# An antibody Fv against a putative quinol monooxygenase

The starting design is an antibody Fv that sits across a mostly helical face of a putative quinol monooxygenase from an uncultured Oscillibacter species. All structures and binding effects here are inferred by computation, not observed.

Target: MIILHVSYTLKDPRQRSFFCAALAEEGVLSATRREEGCREYRLFFPADREEEAFLLEIWDDPVSMAAHKATKQFYRLQELKTGYVLATAVKKYELPGIAH

Starting design: VH: QVQLQQPGAELVRPGASVKLSCKASGYTLTPPALNWFKQRPDQGLEWIGRIYTKGGAVHYNQKFKDKAILTVDRSSSTAYMQLSSLTSEDSAVYYCTRTEYDIETGKITDYWGQGTSVTVSS VL: DVVMTQTPLSLPVSLGDQASISCRSSQTRNPNFLFTSLHWYLQKPGQSPKLLIYKVSNRDSGVPDRFSGSGSGTDFTLKISRVEAEDLGVYFCSQGLFPPLTFGGGTKLEIK

The two are predicted to dock like this:
């Protein structure tokens, strides 16, 4: 099981809510959650960092993560990040598999 | 089929405000996102901003942040743009547009209203 | 802001000619995804713009196959293999990747 802690630093903190609304309303979040091997895909606003958005991703395995990067919702996320995100930081955690 | 209905013309006085409407009809009752554009013959097409209709989140072009206010009324499937402190520079055709993005296929469909001609005259 | 430069500004043709319109983006850093938001529009007199080509090379529904788009990086081209009277008007390219969304200045396709 793979956990990703993804931190986005916004180009403009005032646009954080718009960036996240775009992901939700355009179906990026819901389409990603429907992918095989996606256990969690959720956005959060850090309470103490108005310039940041946090994305929690949980995937079954590296195959599921690789397949995700070929999806239309992944490409739409990259398009939106180009306009709104200054920097992306990823922390990866690998855990012993949890049985289905 | 999606249609975006805009009034044809608005005549307004300098210093006044105007509220332009964009009513969606057809298969989609609530458009997910709308854009607004300004077109003048000498300035081409300019993007004013985008609004997501569920939550009303807006991204303004910085040039228009103090000129335009974008809102949506989901119950009537109508988006609005209010232009304030009108001057002759605001005389233009204003378009609302809707882009449908099929997240599963990546196909784009783009619908334009017929535009509202705003004339600011003293 | 990303500037989209179209050439030529005016393109006089005879019916049946081939036409070619260029669009160049001022965005030279990280242009890799520009192709996902590079579109072409046709605006006929008295009408709103209509989508012609999306994502560089994909024709919108009902667009004749005499229209084709190509390009990569910062340079893009719209071609019309045989111009018909219904093709006359102003052509715009646009980018939507880097806010604010920007359009080229337009190319007027007109009869000689």
């Amino acid at each position: 099981m793979i956990i990703l802690h993804v931190s986005y630093t916004l180009k403009d903190p005032r646009q954080r809510s718009f960036f996240c609304a775009a992901l939700a309303e355009e179906g990026v979040l819901s389409a990603t959650r429907r992918e095989e091997g996606c256990r969690e895909y959720r956005l959060f606003f850090p309470a103490d960092r108005e310039e940041e958005a946090f994305l929690l991703e949980i995937w079954d395995d590296p195959v599921s993560m690789a397949a995700h990067k070929a999806t239309k919702q992944f490409y739409r996320l990259q398009e939106l990040k180009t306009g709104y995100v200054l920097a992306t930081a990823v922390k990866k955690y690998e855990l012993p598999g949890i049985a289905h | 089929q999606v249609q975006l209905q805009q009034p044809g013309a608005e005549l307004v006085r300098p210093g006044a405000s105007v509220k332009l409407s964009c009513k969606a009809s057809g298969y989609t009752l609530t458009p997910p996102a709308l854009n607004w554009f300004k077109q003048r013959p000498d300035q081409g097409l300019e993007w004013i901003g985008r609004i997501y209709t569920k939550g009303g989140a807006v991204h303004y072009n910085q040039k228009f942040k103090d000129k335009a206010i974008l809102t949506v009324d989901r119950s009537s499937s109508t988006a609005y743009m209010q232009l304030s402190s009108l001057t002759s520079e605001d005389s233009a055709v204003y378009y609302c547009t809707r882009t449908e993005y099929d997240i599963e296929t990546g196909k784009i469909t783009d619908y334009w209203g017929q535009g509202t001609s705003v004339t600011v005259s003293s | 802001d990303v500037v989209m430069t179209q050439t030529p500004l005016s393109l006089p043709v005879s019916l049946g000619d081939q036409a070619s319109i260029s669009c160049r983006s001022s965005q030279t850093r990280n242009p890799n995804f520009l192709f996902t938001s590079l579109h072409w529009y046709l605006q006929k007199p008295g009408q709103s713009p209509k989508l012609l080509i999306y994502k560089v090379s994909n024709r919108d529904s009902g667009v004749p196959d005499r229209f084709s788009g190509s390009g990569s990086g910062t340079d893009f081209t719209l071609k019309i293999s045989r111009v018909e009277a219904e093709d006359l008007g102003v052509y715009f390219c646009s980018q939507g990747l880097f806010p604010p969304l920007t359009f080229g200045g337009g190319t007027k396709l007109e009869i000689k």

Numbering runs sequentially along each chain, not by an antibody scheme. Residues marked VH or VL are the binder's, and unmarked ones are the target's.

CDR-H2 covers the helix carrying Phe18, Ala22, Glu25 and Glu26. CDR-H3 reaches Ala31, Arg34, Gln73 and Arg76, while CDR-L1 and CDR-L3 follow the stretch from Tyr75 to Tyr84. Each step is compared with the parent sequence, the best design up to that point.

## CDR-H2 and the light-chain loops

Step 1, VH Y52I with VL T36H/L97T, is expected to lower affinity sharply. In the parent sequence, VH Tyr52 lies against Phe18, Ala22 and Glu25 and hydrogen-bonds to Glu26, while VL Thr36 and VL Leu97 both meet Glu79. The variant has no reliable pose. Isoleucine lacks tyrosine's ring and hydroxyl, which may matter, but the light-chain substitutions could share the blame.

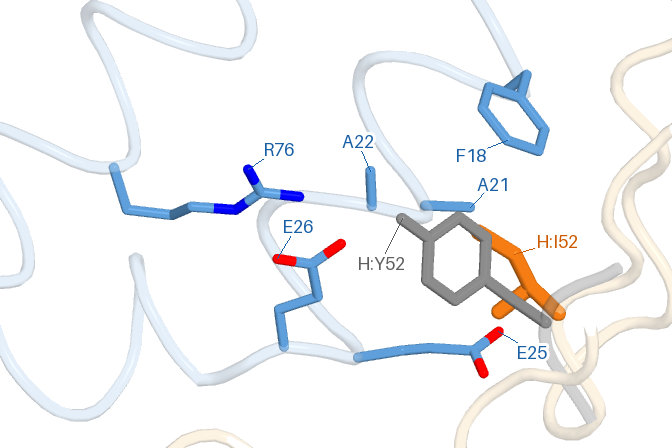
VH Y52I overlaid on the parent pose near Phe18, Ala22, Glu25 and Glu26, with the old side chain gray, the new one orange and target residues blue. The close-ups each come from a single predicted structure, whose polar contacts are dashed; some don't hold up in repeat predictions, and the text doesn't count them.

What VH A57L with VL L97N produces in step 2 is weaker predicted binding. The pose shifts, and VH Leu57 finds no steady contact where alanine touched Phe18. VL Asn97 gives up leucine's packing against Glu79 and Thr82 for a backbone hydrogen bond to Gln15, apparently a poor trade.

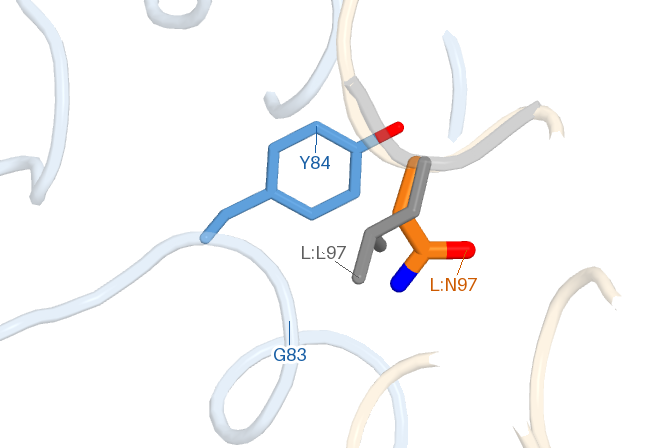
VL L97N near Gly83 and Tyr84, with the old binder overlaid on the new pose.

Step 3, VH T53S/K54Q/G106P, raises a flag for a large loss of predicted affinity. VH Thr53 and VH Lys54 make backbone hydrogen bonds to Glu25, and VH Gly106 only grazes Lys72. No dependable pose remains. Removing a positive charge beside Glu25 could hurt, as could forcing proline into CDR-H3.

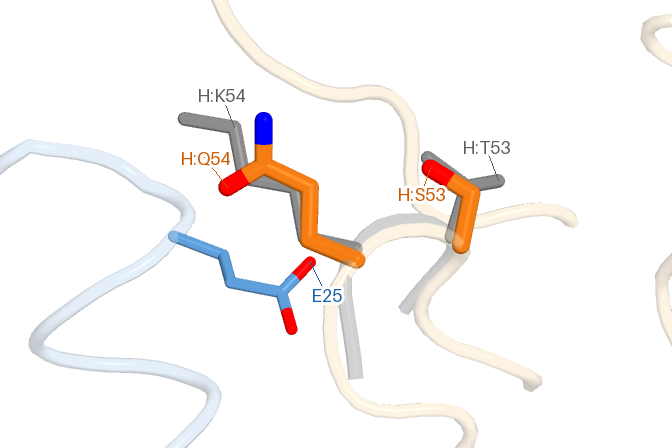
VH T53S/K54Q beside Glu25, overlaid on the parent pose.

Binding after step 4, VH R50F/Y52M, is predicted to be much weaker. Both original side chains rest on Phe18. Phenylalanine would remove the like-charge pairing of VH Arg50 with Arg76, yet the variant cannot be placed with confidence. Losing the VH Tyr52 hydrogen bond to Glu26 may contribute.

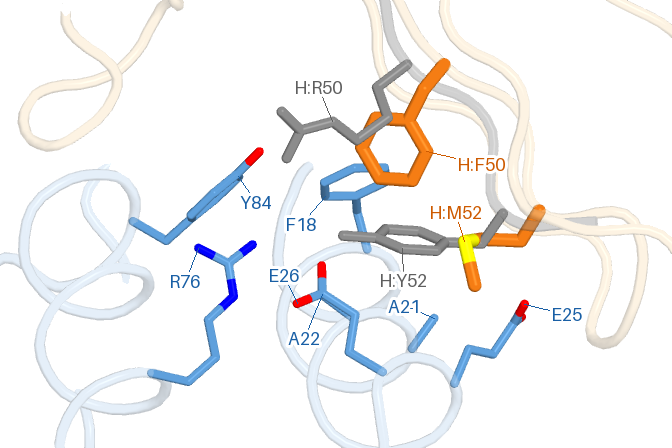
VH R50F/Y52M overlaid on the parent pose near Phe18, Glu26 and Arg76.

## Around Phe18 and Arg76

Step 5, VH R50K/I103N, seems to diminish predicted affinity greatly. Lysine keeps the charge at VH 50, while asparagine puts a small polar group where VH Ile103 nestles against Ala31, Gln73 and Arg76. The pose becomes uncertain, plausibly because that patch needs a larger, less polar partner.

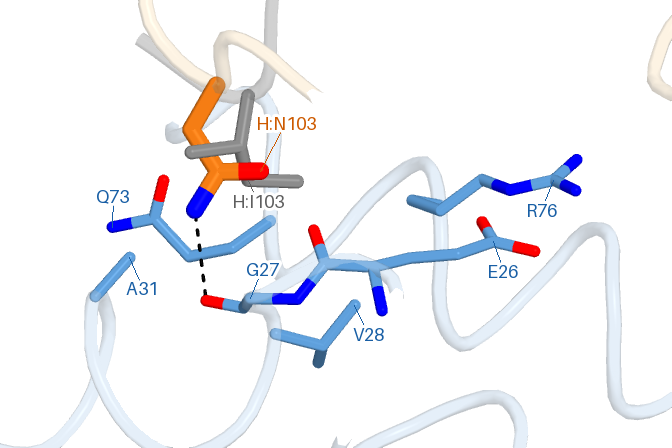
VH I103N among Ala31, Gln73 and Arg76.

Step 6, VH R50P/V58I with VL F98G, is a large predicted loss for binding, again without a trustworthy pose. VH Val58 only brushes Phe18, but the other substitutions remove the side chains that meet Phe18 and Thr82. Proline and glycine may also disturb the backbone.

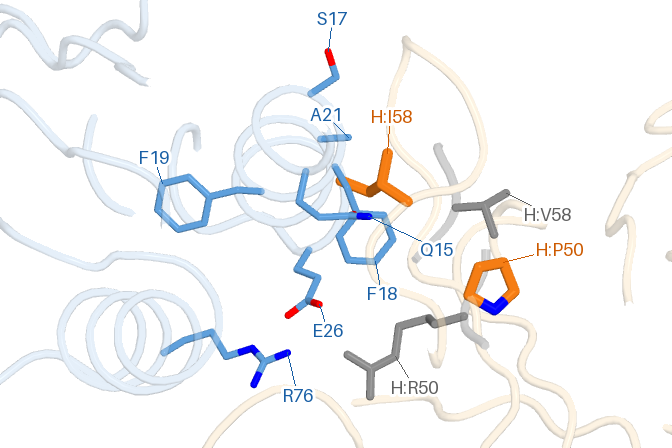
VH R50P/V58I overlaid on the parent pose near Phe18, Glu26 and Arg76.

Step 7, VH A57G/Y101T, is expected to lower affinity steeply. It deletes the methyl group touching Phe18 and the ring lying against Arg76. The model finds no convincing placement, perhaps because too little packing surface is left.

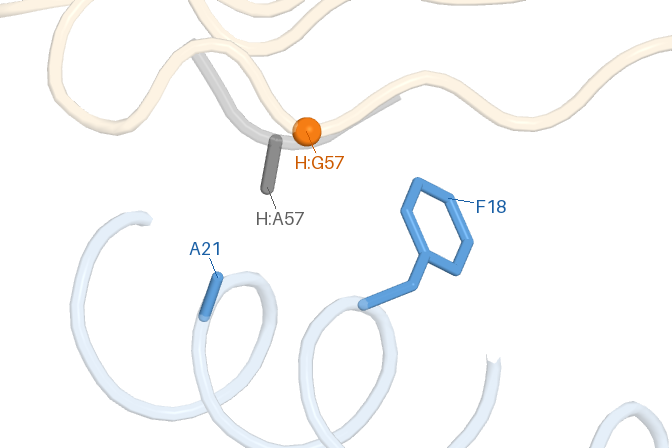
VH A57G beside Phe18 and Ala21.

## CDR-L1 and the tip of CDR-H2

What VL F33Y/L97Y produces in step 8 is far weaker predicted binding. VL Phe33 sits against Tyr75 and Gln78, and VL Leu97 against Glu79 and Thr82. An added hydroxyl or a bulkier ring might not fit, but without a settled pose the contacts cannot say.

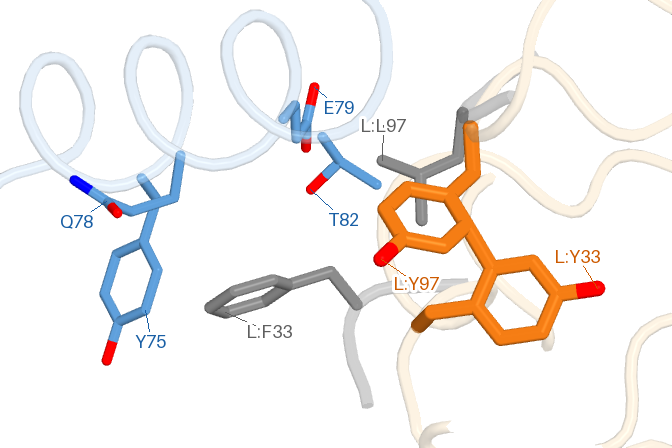
VL F33Y/L97Y overlaid on the parent pose along Tyr75, Gln78, Glu79 and Thr82.

Step 9, VH G55F with VL L34K, is flagged for a predicted affinity gain. VH Phe55 keeps glycine's backbone hydrogen bond to Glu25 and adds packing against that residue. VL Lys34, like the leucine before it, has no steady contact. Glu79 loses VL Thr36 but gains a salt bridge from VL Lys55. The added ring is the most direct explanation, though it is not tested alone. Both substitutions enter the parent sequence.

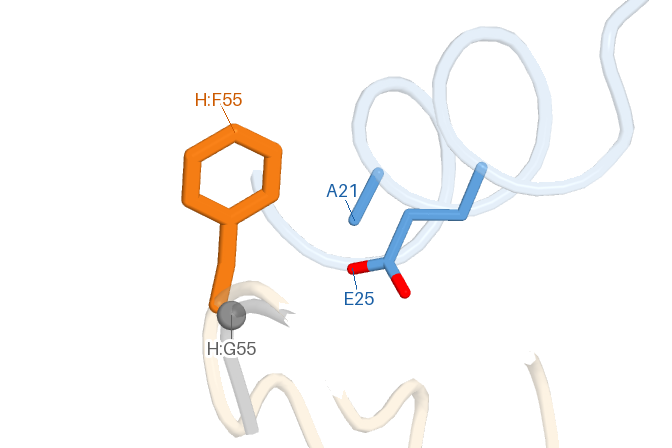
VH G55F next to Ala21 and Glu25.

Binding after step 10, VH A57L with VL F33M, is predicted to be stronger. VH Leu57 reaches Ser17 as well as Phe18. VL Phe33 has no steady contact in the parent sequence, whereas flexible methionine settles against Tyr75 and Gln78. The pose shifts, so that VH Arg98 pairs with Glu25 and VH Arg50 leaves Phe18 and Arg76. VH A57L also appears in the losing step 2, so its value probably depends on the accompanying residues. Both substitutions carry forward.

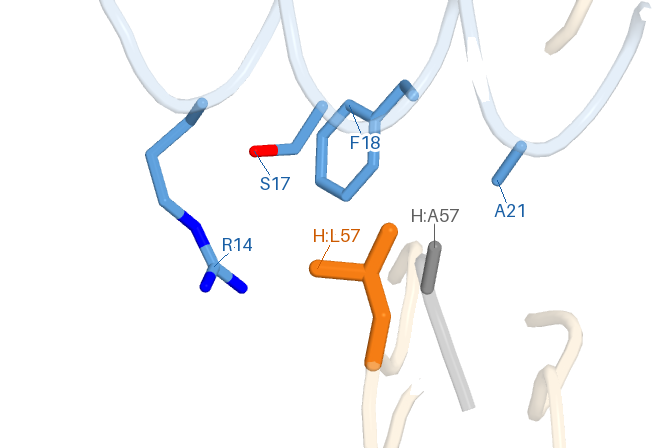
VH A57L beside Arg14, Ser17, Phe18 and Ala21.

## CDR-H3 and the neighbouring loops

Step 11, VH L57W/I103L, seems to cut predicted affinity severely. VH Trp57 touches Ser17 and Ala21 but no longer Phe18, and VH Leu103 trades Gly27 for Val28 while keeping Gln73 and Arg76. The pose moves, breaking the VH Glu104 salt bridge to Arg34 and the VL Ser37 hydrogen bond to Glu79. Tryptophan may be too bulky here, or the altered branching at VH 103 may reposition CDR-H3.

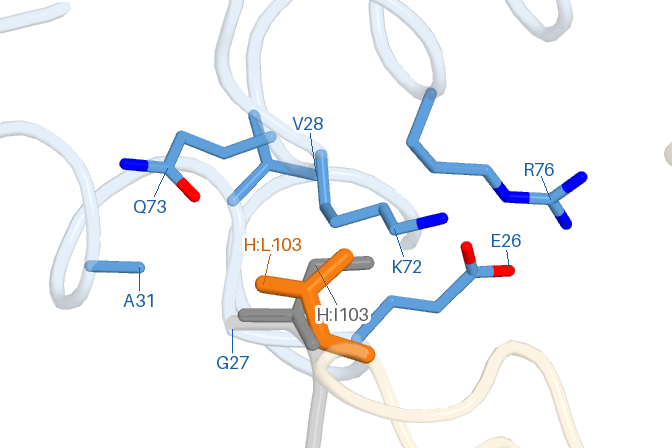
VH I103L among Gly27, Val28, Gln73 and Arg76.

Step 12, VH Y52M/Y101F, is a major predicted loss for binding. VH Met52 retains Ala21 but lets go of Ala22 and Glu25, and VH Phe101 keeps Glu26 while moving from Glu25 to Arg76. The contact between VH His59 and Tyr84 also disappears. As in step 4, methionine looks like a poor stand-in for the broad tyrosine ring.

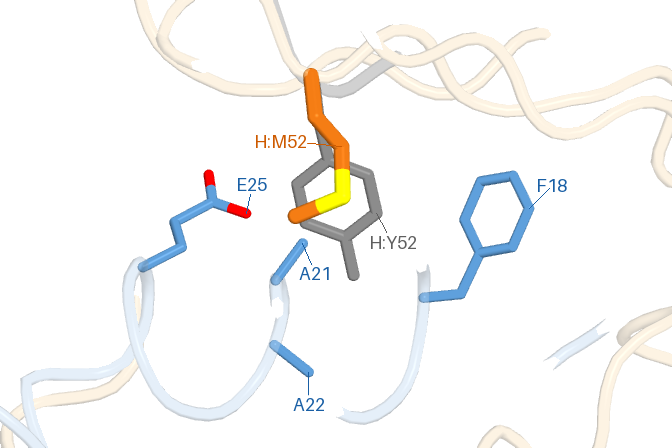
VH Y52M near Phe18, Ala21, Ala22 and Glu25.

Step 13, VH E104Q with VL M33F/T36L, is expected to lower affinity considerably. Neutral glutamine loses the salt bridge to Arg34 and only skims Ala31 and Lys72. VL Phe33 gives up methionine's contacts with Tyr75 and Gln78, and VL Leu36 loses threonine's faint touch on Glu79. The pose shifts, bringing VL Lys55 into a salt bridge with Glu79 but also near the like-charged Arg76. Loosening both ends of the interface likely explains the result.

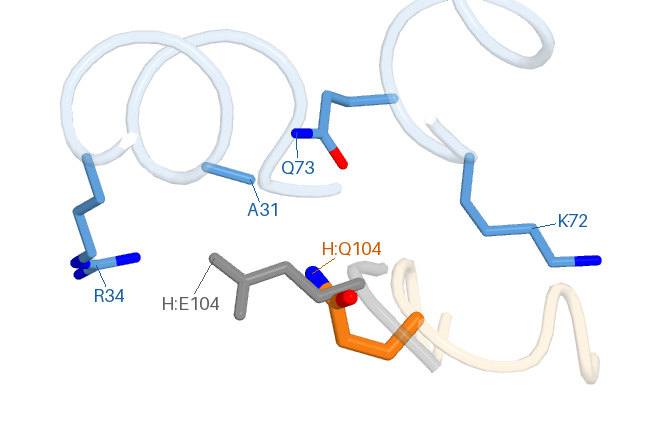
VH E104Q near Ala31, Arg34 and Lys72.

What VL M33S/T36R produces in step 14 is much weaker predicted binding, with no credible pose. Serine is probably too short to replace methionine against Tyr75 and Gln78. Arginine could in principle pair with Glu79, but any such benefit fails to rescue the variant.

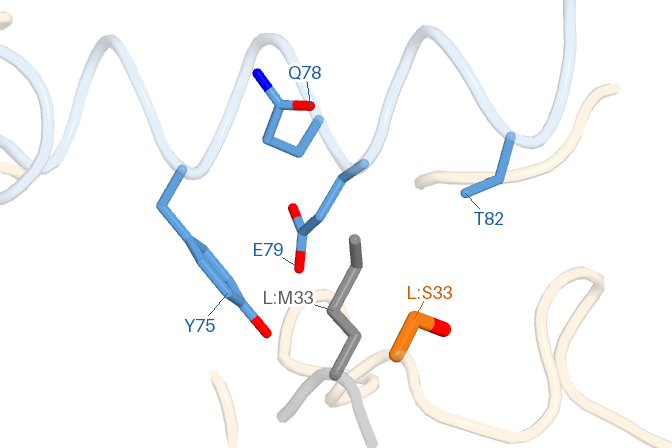
VL M33S overlaid on the parent pose beside Tyr75, Gln78 and Glu79.

Step 15, VH K54R/I103Y/G106D, is flagged for a predicted affinity gain. VH Tyr103 keeps isoleucine's contacts with Gly27, Gln73 and Arg76, extends to Val28, Ala31 and Lys72, and hydrogen-bonds to the Glu26 backbone. VH Asp106 rests against the oppositely charged Lys72, which glycine only grazed. VH Arg54 lightly touches Ala24 and Glu25, where lysine had no steady contact. Tyrosine looks like the main contributor, although it is not isolated. All three substitutions are kept.

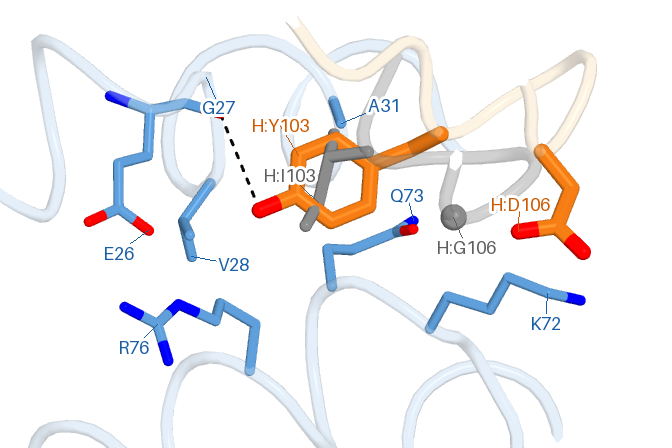
VH I103Y/G106D among Glu26, Gly27, Val28, Ala31, Lys72, Gln73 and Arg76.

## What the target wants from a binder

The best design comes from step 15 and carries VH K54R/G55F/A57L/I103Y/G106D with VL F33M/L34K. It is predicted to bind far better than the start, with a confidently modelled interface.

Final design: VH: QVQLQQPGAELVRPGASVKLSCKASGYTLTPPALNWFKQRPDQGLEWIGRIYTRFGLVHYNQKFKDKAILTVDRSSSTAYMQLSSLTSEDSAVYYCTRTEYDYETDKITDYWGQGTSVTVSS VL: DVVMTQTPLSLPVSLGDQASISCRSSQTRNPNMKFTSLHWYLQKPGQSPKLLIYKVSNRDSGVPDRFSGSGSGTDFTLKISRVEAEDLGVYFCSQGLFPPLTFGGGTKLEIK

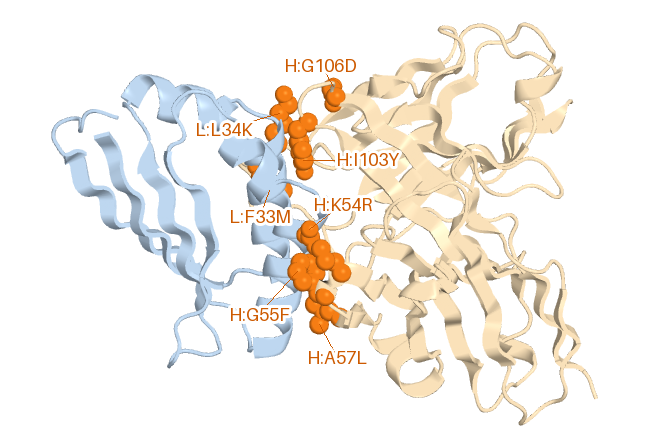
The whole final complex, with the target pale blue, the binder pale orange and side chains that differ from the start as orange spheres.

Every step changes several residues, so preferences at single positions are inferences. Along the helix from Ser17 to Glu25, the predictions favor broad, largely nonpolar cover: tyrosine at VH 52, phenylalanine at VH 55 and leucine at VH 57, with VH His59 spanning Phe18 and Tyr84. Between Gly27 and Arg76, they favor tyrosine at VH 103, which offers both a large ring and a hydrogen bond.

They also favor complementary charges, with VH Arg50 pairing with Glu26, VH Glu104 pairing with Arg34, and VH Asp106 beside Lys72. On the light chain, the preferred arrangement has flexible methionine at VL 33 against Gln78, small hydroxyl side chains at VL 36 and VL 37 bonding to Glu79, and nonpolar VL Leu97, VL Phe98 and VL Pro99 covering Glu79 and Thr82 to Tyr84.

The predictions argue against replacing VH Arg50, VH Tyr52, VH Tyr101 or VL Leu97, neutralizing VH Glu104, enlarging VL Thr36, or putting glycine or tryptophan at VH 57. Each of these appears only in variants predicted to bind more weakly.